Engineer: What surface does this nanobody cover on its target, Immunity protein 10 of a polymorphic toxin system from Undibacterium?

The target: MIIQFSASEAAMDTEYETVTTGVTNGEEYLLFQRHEIHGDEDDTGVYIEYQDQCQAGENIVASVSLSRNLLTVILAAPLYQRKEISSFEICLNISDAQFTALRQGLEFTFWDRMDQLLIVE

The starting nanobody: EVQLVESGGGLVQPGGSLRLSCAASGSIRRIYITAWYRQAPGKGRELVAGILGERYINYADSVKGRFTISRDNAKNTLYLQMNSLRPEDTAVYYCAFMVKLRDSTPPTFYWGQGTLVTVSS

Modelled complex:
Amino acid sequence: MIIQFSASEAAMDTEYETVTTGVTNGEEYLLFQRHEIHGDEDDTGVYIEYQDQCQAGENIVASVSLSRNLLTVILAAPLYQRKEISSFEICLNISDAQFTALRQGLEFTFWDRMDQLLIVE
Amino acid sequence: EVQLVESGGGLVQPGGSLRLSCAASGSIRRIYITAWYRQAPGKGRELVAGILGERYINYADSVKGRFTISRDNAKNTLYLQMNSLRPEDTAVYYCAFMVKLRDSTPPTFYWGQGTLVTVSS
């Protein structure tokens, strides 16, 4: 199953030693998280969440493709719930500043697995 | 803005050593990631070694035990000591700094122009 929605906002947030990157239209959201590791904490990798903490997973993203107007996410393994979801196609109706924040947040999120991230432009 | 100046590449025989340097100019408020990536012809860009925050180091499996990443925070200079070089290490090596220049701006990836490392007999 492919989840499709249009996003009107995108953001990157750097609070609580976590970089959170997400897109939303106020009703639906998709977000990623990656820890800023300080000290001897283990890296848990890439976290993705759709709408609910129960619709989430760690290290389950196969690839992300980002262009100015489209975010595509393909899963390699299912979310904890809603296991029928295999991918996301999100139209981006966001400002240039929000697009820059989205791109930079994804670059941090995939910093050690950049082959999973394609920036089109 | 930040400018990255890479040096230390070149031609070397198998079993040899090289030391790459990447000096960052500009005022850096906070470092998120400093890393070396490489790209061989016809392949995607891959992480070689990176430092997340102050001390979390991640090495690609193919270079563990042979390469050592380090950073001089006083000089904002990133190093890669490459020992026991092999022909498969031949690539263009890129340094990257993901940094915040001011509290009010998002963290941003800055990339070097690349330095060629050729390992051949």
């Amino acid at each position: 199953m492919i989840i499709q929605f249009s996003a009107s906002e995108a953001a990157m947030d750097t609070e609580y030693e976590t970089v959170t990157t997400g897109v939303t239209n106020g009703e639906e959201y998709l977000l990623f998280q990656r820890h800023e590791i300080h000290g001897d904490e283990d890296d848990t990798g890439v976290y993705i969440e759709y709408q609910d903490q129960c619709q989430a997973g760690e290290n389950i993203v196969a690839s992300v493709s980002l262009s100015r107007n489209l975010l595509t996410v393909i899963l390699a393994a299912p979310l904890y719930q809603r296991k029928e979801i295999s991918s996301f196609e999100i139209c981006l109706n966001i400002s240039d500043a929000q697009f820059t924040a989205l791109r930079q947040g994804l670059e941090f999120t995939f910093w050690d697995r950049m082959d999973q991230l394609l920036i089109v432009e | 803005e930040v400018q990255l100046v890479e040096s230390g590449g070149g031609l070397v025989q198998p079993g040899g050593s090289l030391r790459l340097s990447c000096a960052a100019s500009g005022s850096i408020r906070r470092i998120y990631i400093t890393a070396w990536y490489r790209q061989a012809p016809g392949k995607g860009r891959e992480l070689v070694a990176g430092i997340l925050g102050e001390r979390y180091i991640n090495y690609a499996d193919s270079v563990k035990g042979r390469f050592t990443i380090s950073r001089d925070n006083a000089k904002n200079t990133l190093y890669l000591q490459m020992n026991s070089l092999r022909p498969e290490d031949t690539a263009v090596y890129y340094c990257a700094f993901m940094v915040k220049l001011r509290d009010s701006t998002p963290p941003t990836f800055y990339w070097g122009q690349g330095t060629l490392v050729t390992v051949s007999s």

Analyst: It covers a hydrophobic patch around the target's F108, W111 and M114, an acidic loop from E36 to D43, and an edge at M12 and T14. Numbering is sequential along each chain, with no antibody scheme. All structures and outcomes here are predicted, and none is measured.

Engineer: We begin with R30K in CDR1, where the arginine forms a salt bridge with the target's E36. What happens?

Analyst: The predicted effect is positive, and K30 enters the parent sequence. Lysine makes the same salt bridge, so the contacts don't explain the gain.

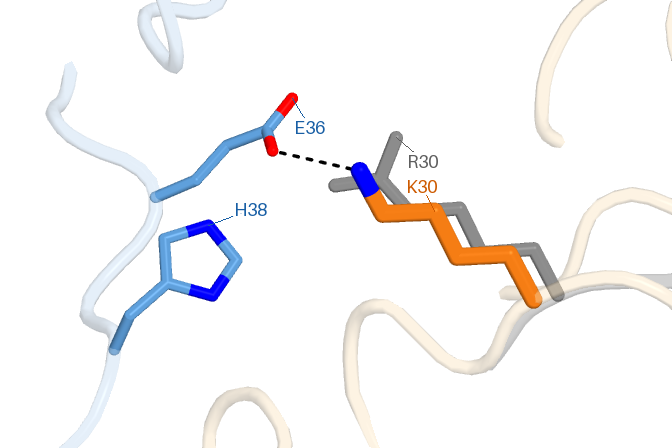
R30K near the target's E36 and H38, with the old side chain gray, the new one orange and target residues blue. Throughout, dashed lines are the polar contacts of just the one model drawn; a bond that most other predictions lack is treated as absent in the text.

Engineer: What about N58K in CDR2? The asparagine rests on the target's W111 and hydrogen-bonds to D112.

Analyst: That is a predicted gain, and it carries forward. Lysine lies against both residues and forms salt bridges with the target's D43 and D112. Those pairings probably outweigh repulsion from the target's nearby R34 and R113.

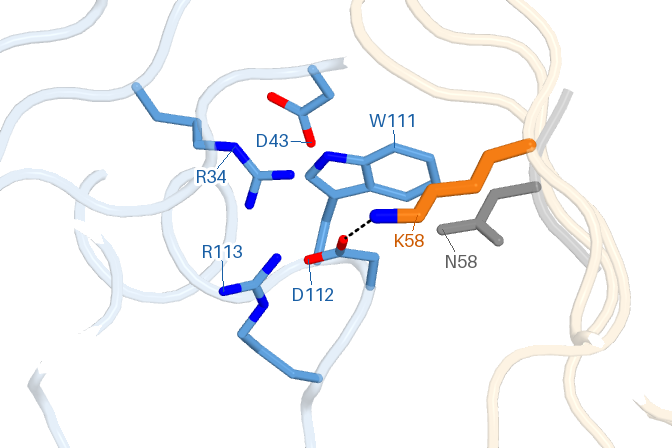
N58K with the target's R34, D43, W111, D112 and R113.

Engineer: In CDR3, M98 contacts the target's F108, and P107 its M12. How does M98F/P107I fare?

Analyst: It is computed to be strongly unfavorable. F98 still meets the target's F108, but I107 rests on T14 instead of M12, and the binder's T108 loses a hydrogen bond to the target's Q104. The loop may sit less well, though neither mutation can be blamed individually.

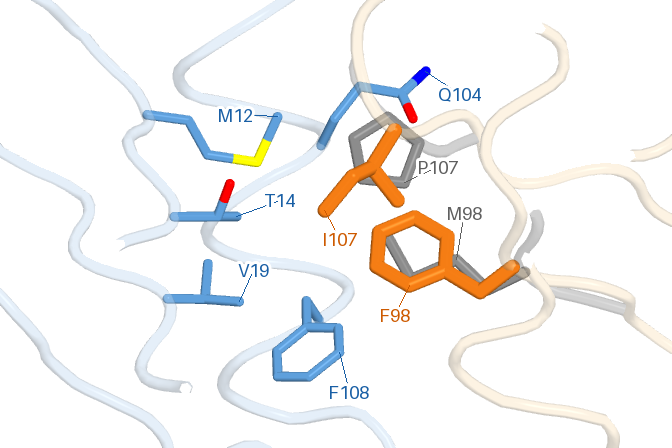
M98F/P107I with the target's M12, T14, V19, Q104 and F108.

Engineer: And Y32S, replacing a CDR1 ring that lies against the target's E36 and F108?

Analyst: A large predicted loss. Serine hardly reaches either residue, and the binder's K30 salt bridge goes, as do packing contacts from its L52 and K58. The ring seems to both fill space and support its neighbors.

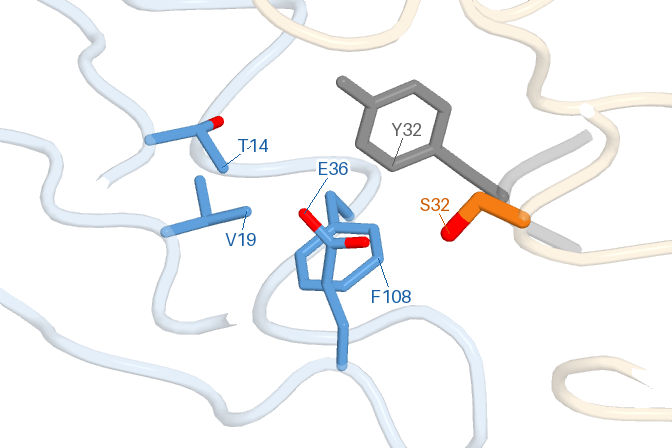
Y32S with the target's T14, V19, E36 and F108.

Engineer: The binder's F109, in CDR3, touches the target's E107 and M114. What does F109R do?

Analyst: The predicted effect is neutral, so the parent sequence stays. Arginine gives up M114 but lies along E107 and forms a salt bridge with it, plausibly an even trade.

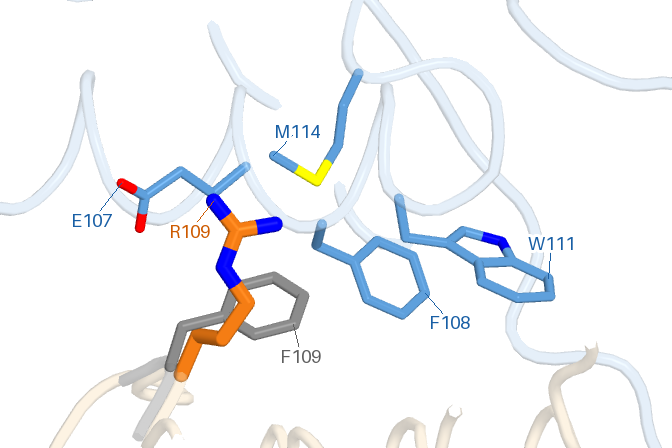
F109R with the target's E107, F108, W111 and M114.

Engineer: How about P107G, at the proline sitting on the target's M12?

Analyst: This is expected to be a much weaker binder. Glycine only grazes the target's M12 and Q104. Losing the side chain probably costs hydrophobic contact and may loosen the loop.

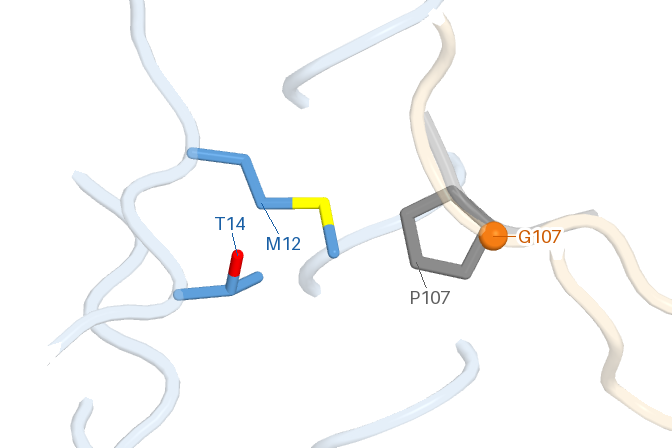
P107G with the target's M12 and T14.

Engineer: Next is L52Y/M98Y. L52, in CDR2, contacts the target's E36, F108 and W111, while M98 contacts F108.

Analyst: The predicted effect is strongly negative. Y98 retains the target's F108, while Y52 holds W111 but shifts toward I37 and H38. The binder's K30 loses its salt bridge and Y32 its contact with the target's F108. Together, the tyrosines may crowd the interface.

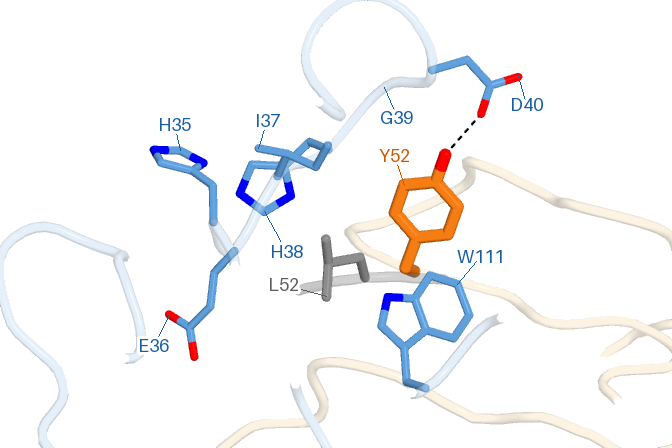
L52Y with the target's loop from H35 to D40 and its W111.

Engineer: What of Y56R/M98W? Y56, in CDR2, leans on the target's D43, and M98 on F108.

Analyst: The pair brings a large predicted loss. R56 hydrogen-bonds to the backbone of the target's E41, and W98 touches F108. However, the binder's Y32 and L52 come away from that ring, and its K30 salt bridge breaks. Tryptophan may be too bulky, but its effect can't be separated from the arginine's.

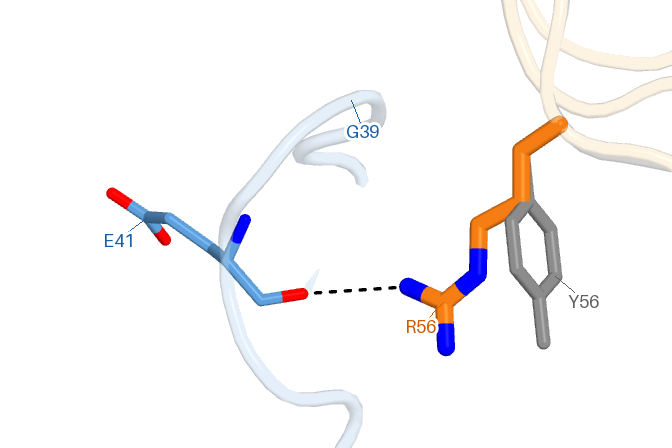
Y56R with the target's G39 and E41, the old binder laid onto the new pose.

Engineer: And F109E, at the phenylalanine beside the target's E107 and M114?

Analyst: It is computed to be highly unfavorable. No reliable binding arrangement emerges, so new contacts can't be assigned. Repulsion from the target's E107 is a likely cause, since arginine is tolerated here.

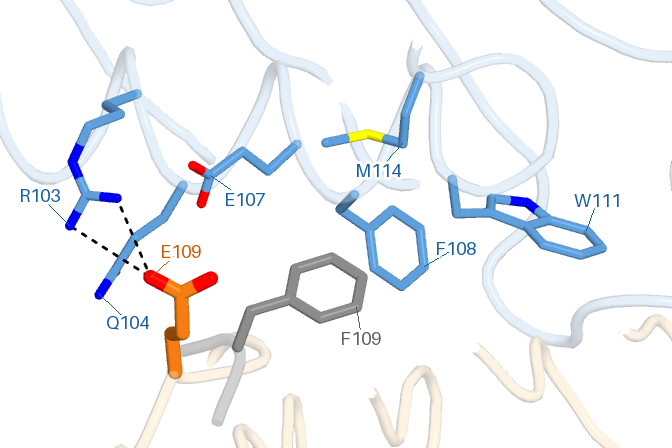
F109E with the target's R103, Q104, E107, F108, W111 and M114.

Engineer: Suppose we combine M98F/F109R, where methionine meets the target's F108 and phenylalanine its E107 and M114.

Analyst: That is expected to be a stronger binder, and it becomes the parent sequence. F98 spans the target's F108 and W111, while R109 forms a salt bridge with E107. Because F109R alone is neutral, the added aromatic packing probably supplies the gain, at least alongside R109.

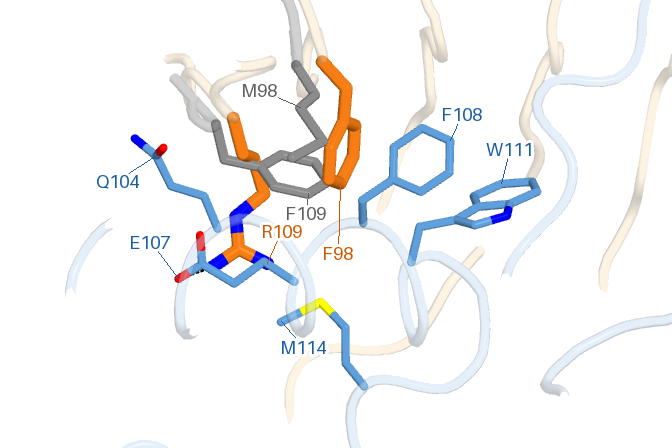
M98F/F109R with the target's Q104, E107, F108, W111 and M114.

Engineer: G53 in CDR2 only brushes the target's E36 and I37. What does G53R give?

Analyst: A predicted loss, even though arginine packs against E36 and forms a salt bridge with it. The contacts don't account for this, though the loop may need glycine's backbone freedom.

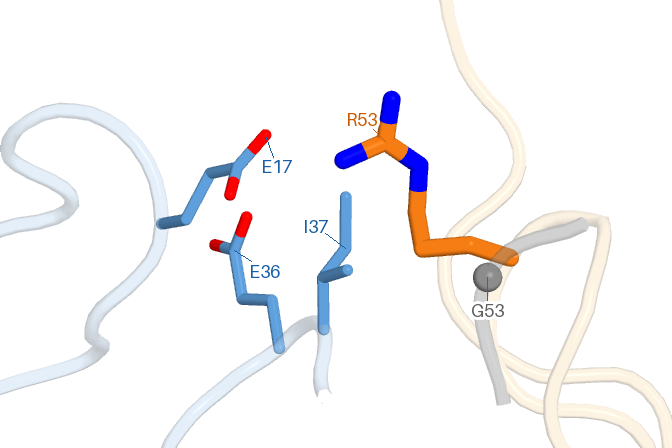
G53R with the target's E17, E36 and I37.

Engineer: Take L52F/R55S, both in CDR2. L52 now touches the target's E36 and I37, and R55 just skims G39 and D40.

Analyst: The predicted effect is negative, by a wide margin. F52 keeps the leucine's contacts and adds the target's F108 and W111, while S55 scarcely reaches G39. The ring may fit poorly, or removing a positive charge near the acidic loop may hurt. This round can't tell them apart.

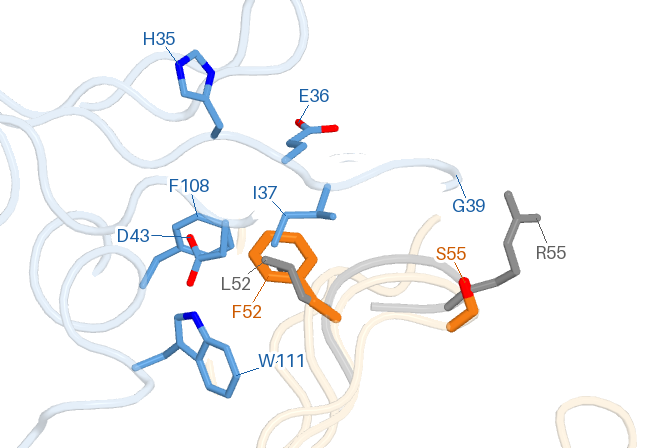
L52F/R55S with the target's H35, E36, I37, G39, D43, F108 and W111.

Engineer: What about F98D/R109Y? F98 covers the target's F108 and W111, and R109 pairs with E107.

Analyst: This is expected to be a far weaker binder, and the pose changes. D98 has only a glancing contact with the target's Q53, and Y109 finds no consistent partner. Putting a charge against the hydrophobic patch while removing a salt bridge probably dislodges the nanobody.

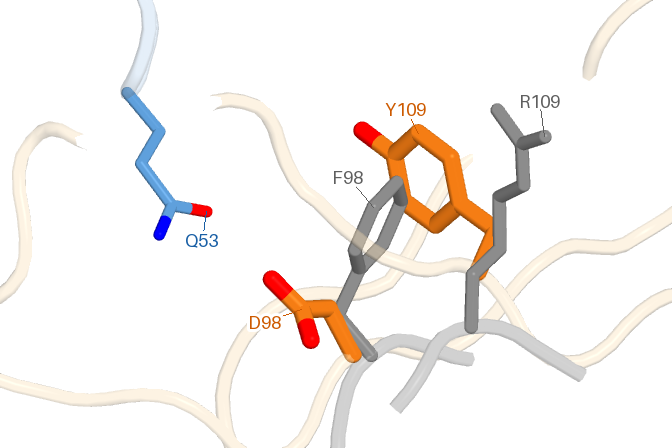
F98D/R109Y with the target's Q53, the old binder laid onto the new pose.

Engineer: In CDR3, P106 rests on the target's M12, and P107 on M12 and T14. How does P106N/P107I do?

Analyst: It is computed to be favorable, and both mutations are kept. N106 holds the target's M12 and hydrogen-bonds to Q104, while I107 reaches M12, T14 and F108. The binder's K100 also gains a hydrogen bond to T14. I107 appears in a losing pair earlier, so its value may depend on its neighbors.

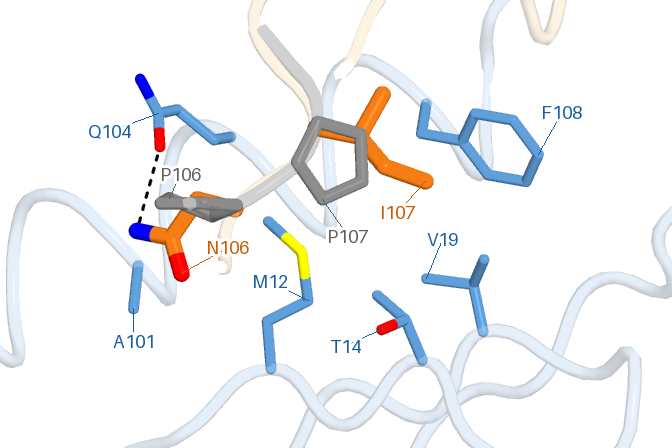
P106N/P107I with the target's M12, T14, V19, A101, Q104 and F108.

Engineer: And T108D/R109K? The threonine hydrogen-bonds to the target's Q104, and the arginine packs along E107 in a salt bridge.

Analyst: The predicted effect is negative. D108 keeps the hydrogen bond and K109 the salt bridge, but the packing against the target's E107 disappears. Either that or the added negative charge could be responsible.

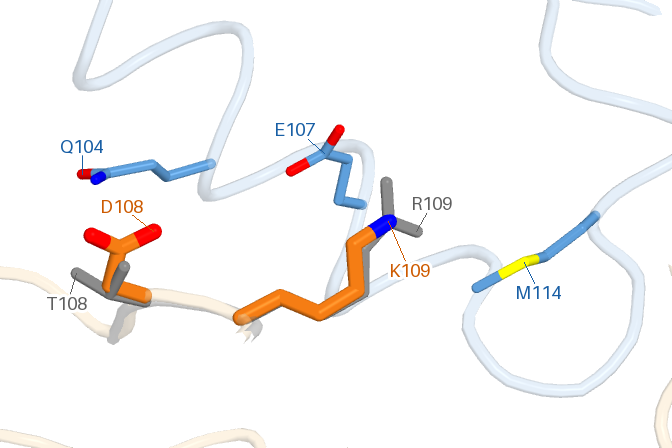
T108D/R109K with the target's Q104, E107 and M114.

Engineer: Which design comes out best overall?

Analyst: The one carrying R30K/N58K/M98F/P106N/P107I/F109R. It is expected to be a much stronger binder than the start, and its interface is predicted with confidence.

Its sequence: EVQLVESGGGLVQPGGSLRLSCAASGSIRKIYITAWYRQAPGKGRELVAGILGERYIKYADSVKGRFTISRDNAKNTLYLQMNSLRPEDTAVYYCAFFVKLRDSTNITRYWGQGTLVTVSS

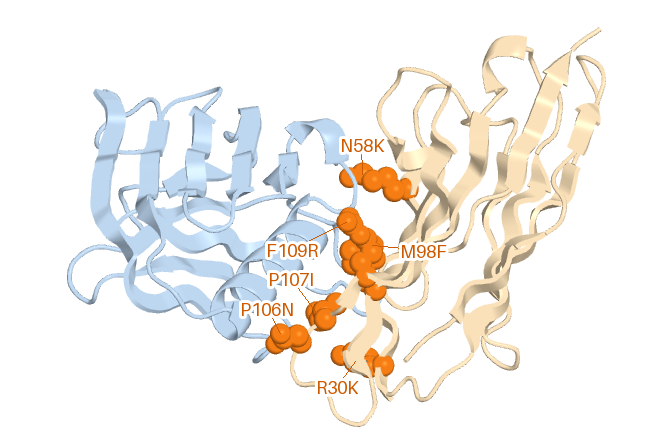
The final complex, target pale blue and binder pale orange, with side chains that differ from the start as orange spheres.

Engineer: So what does this target want from a binder?

Analyst: The predictions favor hydrophobic cover over the target's F108 and W111, supplied by the binder's Y32, I33, L52 and F98, with framework Y37 and L47 alongside. Around that core they favor positive side chains facing acidic ones: the binder's K30 at E36, K58 at D43 and D112, and R109, paired with F98, at E107. In CDR3, they favor N106 with I107 over the target's M12 and T14, and hydrogen bonds to Q104.

They disfavor shrinking binder positions 32 or 107, an acid at 109, and arginine at 53 despite its salt bridge. Aromatics at 52, and tyrosine, tryptophan or aspartate at 98, also fare badly, though each appears only with a second mutation.